Side-chain changes in a minibinder against ribonuclease VapC

A largely helical protein surface poses a problem of mixed chemistry: a binder must cover its nonpolar side chains while accommodating the charged and polar groups around them. On this ribonuclease VapC, from the PVC group of bacteria, the site combined alanine, valine and leucine residues with acids, bases, amides and histidines. The binder was an 82-residue miniprotein. All structures and effects described here came from computational prediction, and none was measured.

Target sequence: MTLFDVNVLIYAHREDQVSHDYYREHVEGLVNASGAFGLSTLVAVGFVRIVTHPGFPNGPTPLSQALAVIDALASLNHCHWIAPGRRHWELTSQLCRKLECTGKAVADAQHAAVAIEHACRWVTRDRDFRRFTADGLKLELLEPGSA

Starting binder sequence: NMDKLYLEELVEKFMELLSLYRQWKVANPGDKRKLIKEIMKVIKEINEIAEKIKNKKDSFAYFVRAIVKHIKKRIAEWEASQ

The predicted pose of the binder on its target:
């Protein structure tokens, strides 16, 4: 089962982002496809936090819209809610210790840990996740020109 | 900006649709048929609001249309199975 990153949702919902159309079409495909996909609590909270931030380039997404996007995805029968489990902190700390993750890299490690714990394929535009593949992360880079 | 007001209306109707859809998914067949009538009424209202939005490439309106398409497909599949 695929588990998509915050940046996929952000680019899909912010028309001012480079390659917005590519990510918008991907999310529409997830909504209308027959296959299952995951939505993590960390991704949902991250999306709402980032797009509603007053400093977001060209102004924030209204809170009601950001929440409605998450609620709609969560309402789909083929969308599986994925939460950090009993081993999430252990996996996150092991990744951080081994790969010397600090700052932003710790945030990346917590997403990788959710995907590893639930045996999901992590779908992102962020190439920084490559560093976790030797430690069990199944990675799919979703970027224009890679298709 | 009139689009801002219409988008606020759209969010409210969209949340109403999602609430009805959640009820529909768990309802017995008799109640499902009743809820379909309410769902289709709300979808009509959503479409009417969306037509008033000047920016035809608005990302939220586009996403709403994708979800409406999915819900209509799920209902049609259920009706065909009865």
């Amino acid at each position: 089962m695929t588990l998509f990153d915050v940046n996929v949702l952000i680019y899909a919902h912010r028309e001012d982002q480079v390659s917005h159309d590519y990510y918008r079409e991907h999310v529409e495909g997830l909504v209308n496809a027959s296959g299952a996909f995951g939505l993590s609590t960390l991704v949902a909270v991250g999306f709402v936090r980032i797009v509603t931030h007053p400093g977001f380039p060209n102004g924030p997404t209204p809170l009601s819209q950001a929440l409605a996007v998450i609620d709609a995805l969560a309402s789909l029968n083929h969308c599986h809610w994925i939460a950090p489990g009993r081993r999430h902190w252990e996996l996150t700390s092991q990744l951080c210790r081994k790969l010397e993750c600090t700052g932003k890299a710790v945030a990346d490690a917590q997403h990788a840990a959710v995907a590893i714990e639930h045996a999901c394929r992590w779908v992102t535009r962020d190439r920084d996740f490559r560093r976790f593949t030797a430690d069990g992360l199944k990675l799919e880079l979703l970027e224009p020109g890679s298709a | 900006n009139m689009d801002k007001l219409y988008l606020e209306e759209l969010v409210e109707k969209f949340m109403e649709l999602l609430s009805l859809y959640r009820q529909w998914k768990v309802a017995n067949p008799g109640d499902k048929r009743k809820l379909i009538k309410e769902i289709m009424k709300v979808i009509k209202e959503i479409n009417e609001i969306a037509e008033k939005i000047k920016n035809k490439k608005d990302s939220f309106a586009y996403f709403v249309r994708a979800i409406v398409k999915h819900i209509k497909k799920r209902i049609a599949e259920w009706e065909a199975s009865q």

At the outset, Val11, Phe14, Met15 and Leu18 of the binder's first helix lay along the target helix running from Ser64 to Ala72. The binder's third helix contributed Phe60, Phe63 and Ile67 to the same region, with Ser59, Tyr62 and His70 making hydrogen bonds nearby. Each mutant was made from, and compared with, the best design so far, called the current lead.

Mutant 1. Against the target, Lys57 to Asn made for an essentially unchanged binder in the prediction. This binder loop residue only grazed the target's Glu15 as lysine, and as asparagine it grazed Glu15 and Arg24. The positive charge apparently contributed little at such a distance. The starting design remained the current lead.

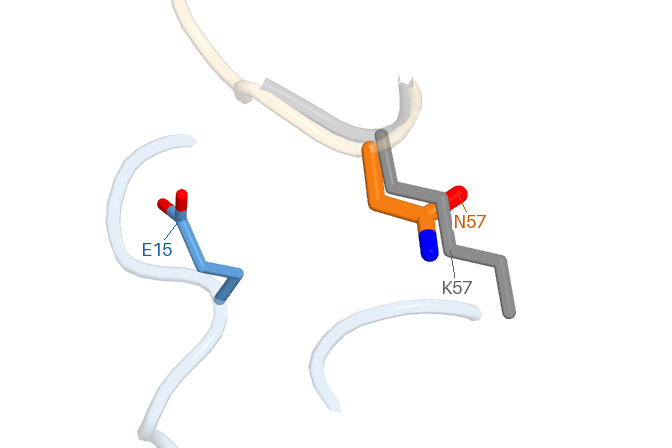
Lys57 to Asn near the target's Glu15, with the old side chain in gray, the new one in orange and target residues in blue. Only one of the repeated predictions is pictured each time, with dashes for its possible hydrogen bonds; some don't hold up in repeat predictions, and the text doesn't count them.

Mutant 2. With Gln23 changed to Glu, the binder was predicted to grip the target about as well as before. Neither side chain made a lasting contact with the target from this position in the first helix, so the added negative charge had no evident partner. The change was not kept.

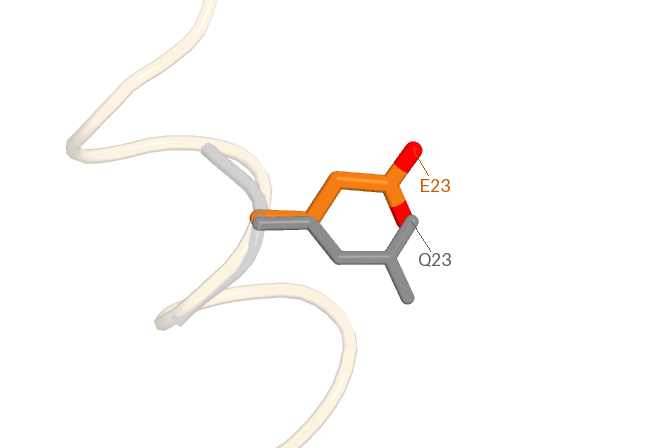
Gln23 to Glu, with no target residue close enough to be drawn.

Mutant 3. The change of His70 to Met impaired predicted binding. In the binder's third helix, histidine had rested against the target's Val31 and Leu76 and formed a hydrogen bond to the backbone of Val31. Methionine preserved the packing but has no side-chain donor, which suggested that the lost hydrogen bond mattered. His70 stayed in the current lead.

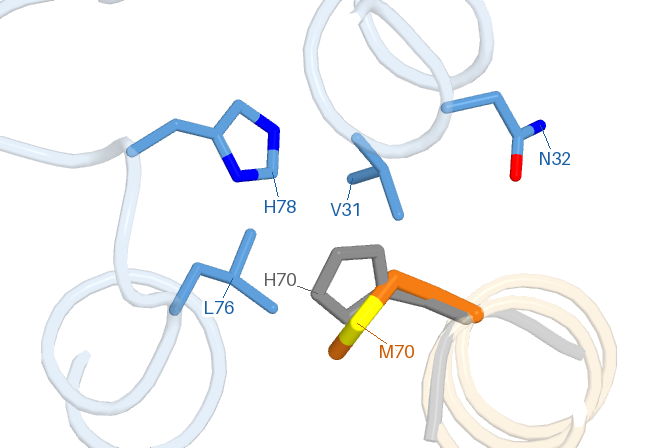
His70 to Met beside the target's Val31, Asn32, Leu76 and His78.

Mutant 4. When Phe63 was changed to Trp, the binder's modelled hold on the target loosened. Phenylalanine, in the third helix, had contacted the target's His13, Val69, Ala72 and Leu73. Tryptophan exchanged His13 for Val27 and Val31, while the binder's Ser59 lost the target's His13 and His20, and its Phe60 lost Val69. The larger ring probably fitted only by displacing its neighbors, and it was not kept.

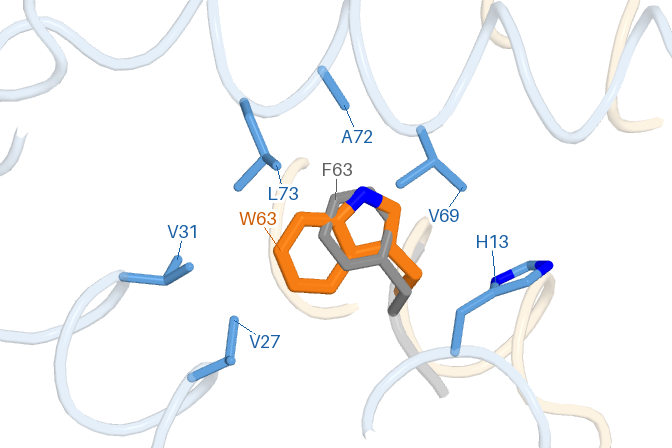
Phe63 to Trp among the target's His13, Val27, Val31, Val69, Ala72 and Leu73.

Mutant 5. For His70 to Arg, the predicted effect on binding was an increase. Arginine retained histidine's packing and its bond to the target's Val31 backbone. It added hydrogen bonds to the backbone of Asn32 and Ala33, and both packed against and hydrogen-bonded to His78. Elsewhere, the binder's Tyr21 settled against the target's Ser75, and its Lys25 lost a bond to Asn77.

A long side chain ending in a donor-rich guanidinium group is well suited to the carbonyl oxygens exposed where a helix ends. This reading also fitted the result with methionine. The mutant became the current lead.

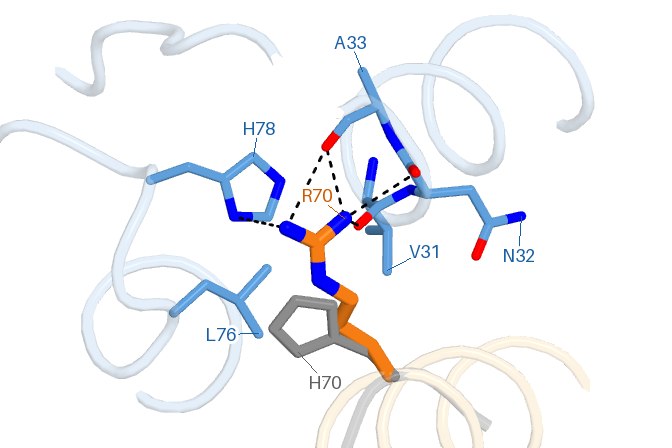
His70 to Arg beside the target's Val31, Asn32, Ala33, Leu76 and His78.

Mutant 6. Lys25 to Leu made for a binder of much the same predicted strength. From the first helix, lysine had hydrogen-bonded to the backbone of the target's Ser75, whereas leucine leaned on Asn77. The binder's Arg22 took over from Tyr21 against Ser75 and formed a hydrogen bond there, and its Arg70 gained contact with the target's Asn32. These adjustments may have offset the loss. Lys25 was retained.

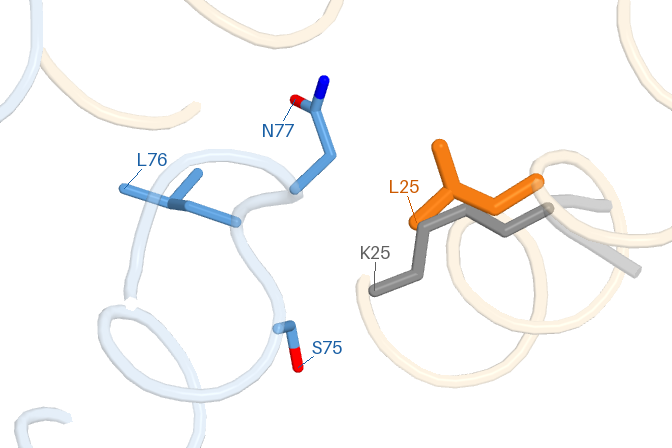
Lys25 to Leu near the target's Ser75, Leu76 and Asn77.

Mutant 7. With Phe14 changed to Ile, the computed grip on the target was about the same. The ring had lain over the target's Ala68 and Ala72, but the shorter isoleucine hardly reached Ala68, and the binder's Tyr21 also left the target's Ser75. This first-helix contact therefore seemed to contribute little. The current lead kept Phe14.

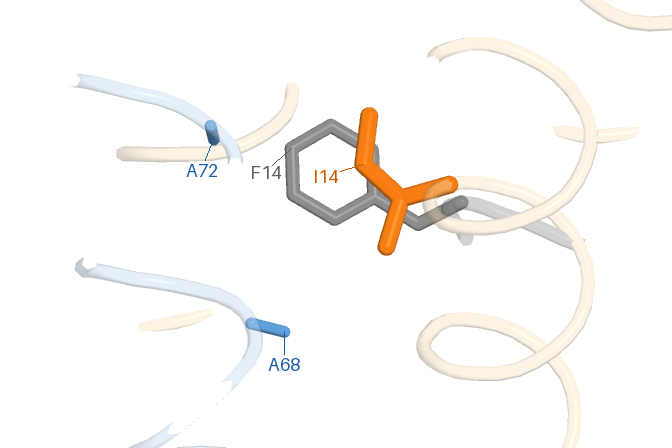
Phe14 to Ile opposite the target's Ala68 and Ala72.

Mutant 8. The change of Tyr62 to Arg improved predicted binding. Tyrosine, in the third helix, had packed against and hydrogen-bonded to the target's Arg24 and Glu28. Arginine still lay along Arg24, despite their like charges, and formed a salt bridge with the target's Asp21. The binder's Ala66 also came to rest on the target's Glu28, and its Arg74 on Asn77. The new ion pair and extra packing plausibly outweighed the repulsion. This mutant, carrying Arg62 and Arg70, became the current lead.

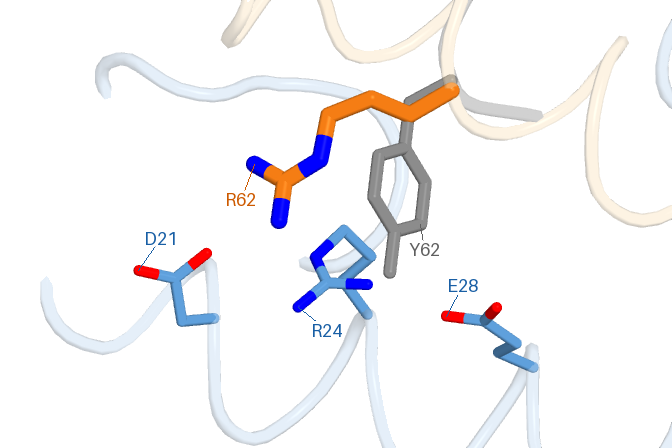
Tyr62 to Arg near the target's Asp21, Arg24 and Glu28.

Mutant 9. Once Ala66 was changed to Asp, the predicted hold on the target slackened. Alanine had sat against the target's Glu28, one helical turn beyond the binder's Arg62. Aspartate formed a salt bridge with the target's Arg24 but also pressed its charge against Glu28, and the binder's Tyr21 lost a hydrogen bond to the target's Asn77. Repulsion between the acids probably cost more than the bridge returned, and Ala66 was kept.

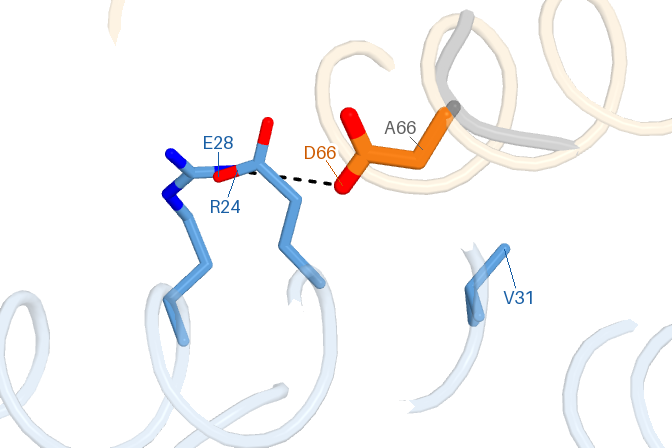
Ala66 to Asp near the target's Arg24, Glu28 and Val31.

Mutant 10. For Asn55 to Asp, the predicted effect on binding was negligible. Asparagine in this binder loop had only brushed the target's Glu15, and aspartate placed a like charge near it. A loop at the rim of the site may have had enough freedom and surrounding water to soften the repulsion. The current lead was unchanged.

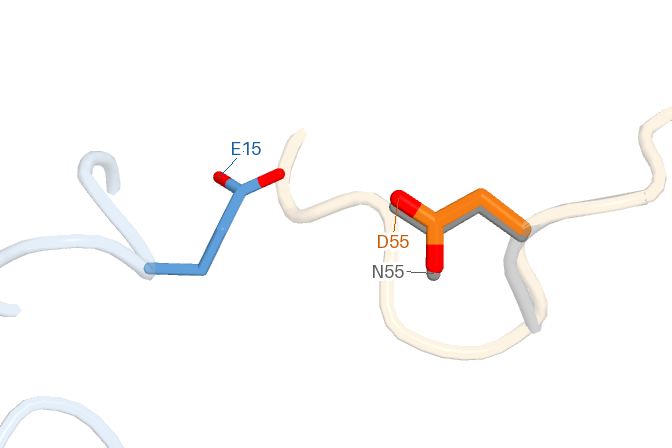
Asn55 to Asp near the target's Glu15.

Mutant 11. Against the target, Phe63 to Ala made for a far worse binder in the prediction. In the current lead the ring covered the target's Val69, Ala72 and Leu73, whereas alanine made no persistent contact. The binder's Tyr21 and Arg74 also lost the target's Asn77. Removing the ring presumably left a gap in the nonpolar center of the interface, and the change was discarded.

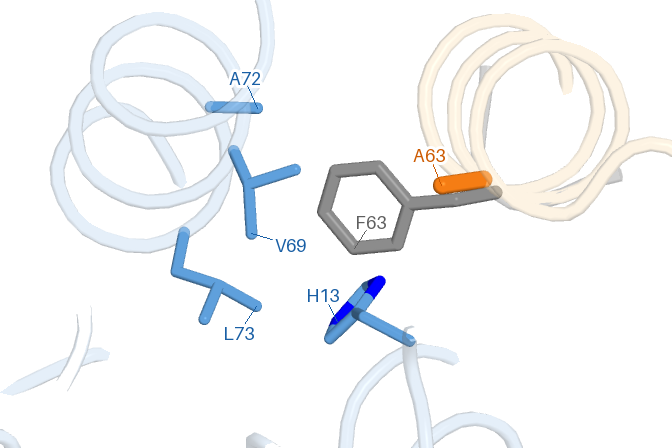
Phe63 to Ala opposite the target's His13, Val69, Ala72 and Leu73.

Mutant 12. With Phe60 changed to Ala, the binder was predicted to grip the target far less well. This third-helix ring had spanned the target's His13, Gln65, Ala68 and Val69, while alanine merely skimmed Glu15. The binder's Val11, Phe14 and Tyr21 lost contacts with the target's Ser64, Ala68 and Asn77, respectively. New contacts, including a salt bridge from the binder's Arg62 to the target's Glu28, did not compensate. The ring appeared to help seat the first helix too, and it was retained.

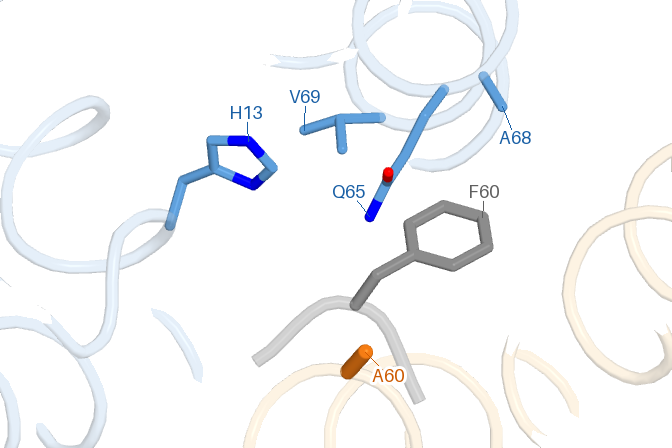
Phe60 to Ala opposite the target's His13, Gln65, Ala68 and Val69.

Mutant 13. The change of Phe60 to Glu greatly impaired predicted binding. Glutamate touched and hydrogen-bonded to the target's Gln65 but gave up His13, Ala68 and Val69. The same first-helix contacts disappeared as with alanine, and the same salt bridge appeared. Both results pointed to a need for broad nonpolar coverage, which a carboxylate could not supply. Phe60 stayed.

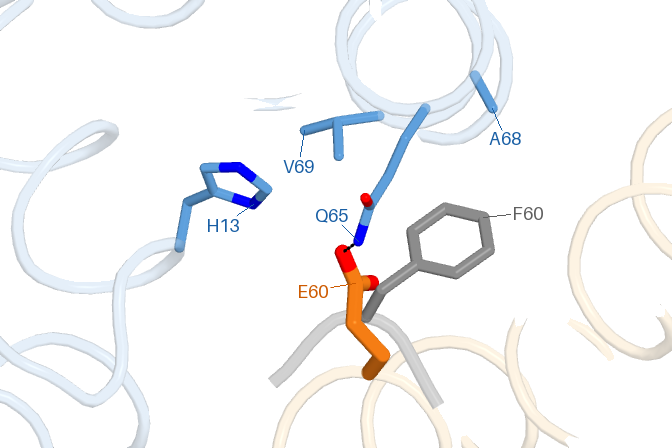
Phe60 to Glu opposite the target's His13, Gln65, Ala68 and Val69.

Mutant 14. When Phe14 was changed to Ile, this time with Arg62 present, the modelled hold on the target stayed about level. Packing on the target's Ala68 and Ala72 again dwindled to a faint contact with Ala68. Agreement with mutant 7 strengthened the inference that this position did not need an aromatic ring. The change was not carried forward.

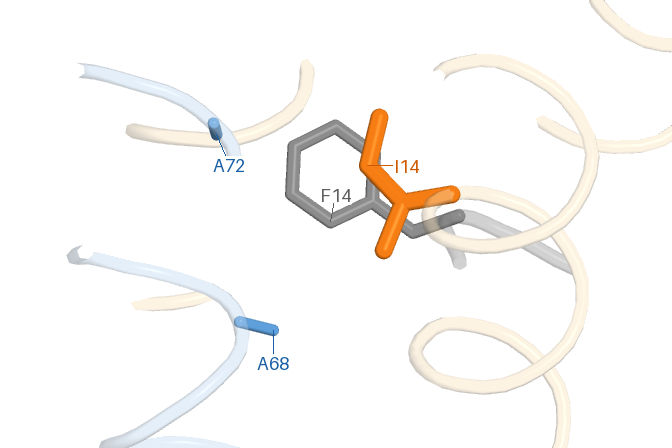
Phe14 to Ile beside the target's Ala68 and Ala72.

Mutant 15. For Phe63 to Met, the predicted effect on binding was a large decrease. Methionine touched the target's Val69, Ala72 and Leu73, just as phenylalanine had. However, the binder's Phe14, Leu18 and Tyr21 lost their packing on the target's Ala68, Ala72 and Ser75, and new polar contacts to its Glu15 and Glu28 did not make up the difference. Together with tryptophan and alanine, this suggested that the position required a rigid ring of the appropriate size. Phe63 was kept.

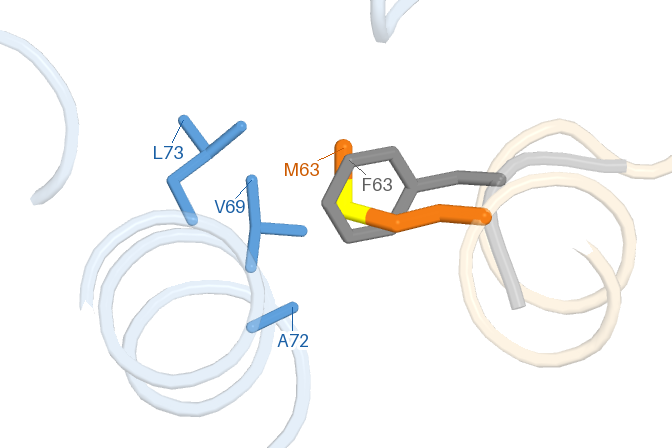
Phe63 to Met against the target's Val69, Ala72 and Leu73.

Mutant 16. Arg74 to Asp made for a binder with roughly unchanged predicted affinity. Arginine, late in the third helix, had rested on the target's Asn77, which aspartate scarcely reached. The binder's Arg22 gained a hydrogen bond to the target's Ser75. Tolerance of a charge reversal implied a peripheral position, and the current lead kept Arg74.

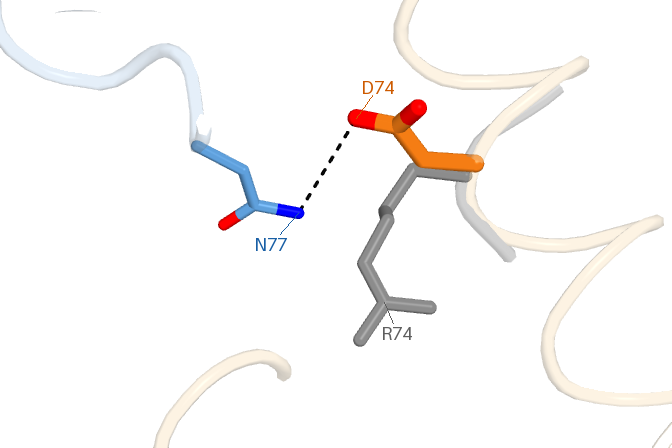
Arg74 to Asp near the target's Asn77.

Mutant 17. With Lys57 changed to Ile, the binder was predicted to grip the target less well. Both side chains only grazed the target's Glu15, so the contacts did not explain the result. Since asparagine had been tolerated, a branched, nonpolar residue may simply have suited this binder loop poorly. The change was not kept.

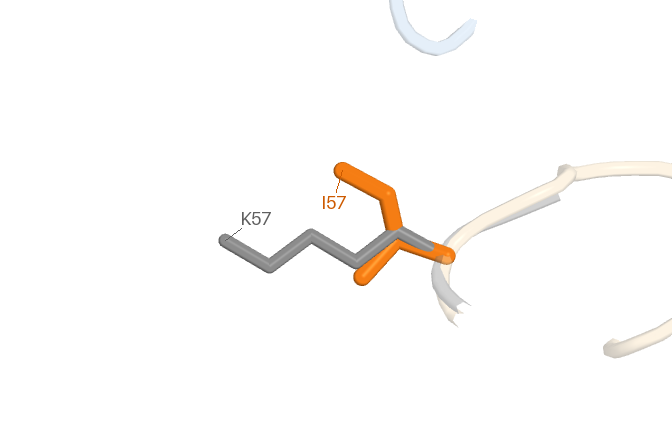
Lys57 to Ile, with no target residue near enough to be drawn.

The best design overall was mutant 8, which carried His70 to Arg and Tyr62 to Arg. It was predicted to bind better than the starting design, and its interface was modelled with confidence.

Final binder sequence: NMDKLYLEELVEKFMELLSLYRQWKVANPGDKRKLIKEIMKVIKEINEIAEKIKNKKDSFARFVRAIVKRIKKRIAEWEASQ

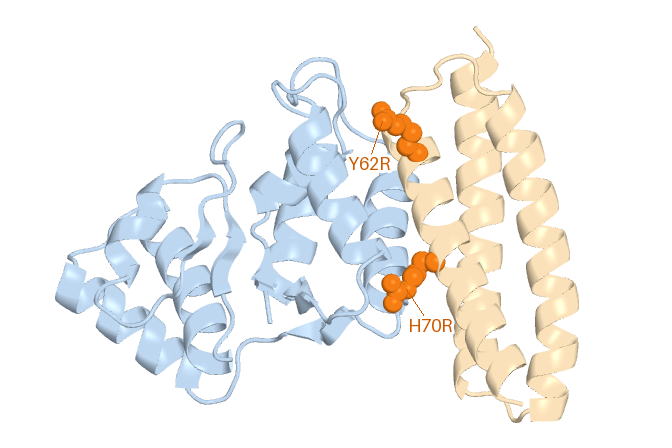
The final complex, with the target in pale blue, the binder in pale orange and the side chains that differ from the start as orange spheres.

The predictions favored a nonpolar center carried by the binder's Phe60 and Phe63, covering the target's His13, Gln65, Ala68, Val69, Ala72 and Leu73. At the edges they favored long, positively charged hydrogen-bond donors: Arg70 for the target's backbone from Val31 to Ala33 and its His78, and Arg62 for its Asp21. The binder's Val11, Met15, Leu18 and Ile67 also packed against the target, but their importance went untested. Binder positions 14, 23, 25, 55 and 74 tolerated the replacements tried.

The predictions argued against a small or acidic residue at binder position 60, and against a smaller, larger or more flexible substitute for Phe63. They also disfavored a side chain without a donor at position 70, isoleucine in the loop at position 57, and an acid at position 66, where a small neutral residue sat more comfortably against the target's Glu28.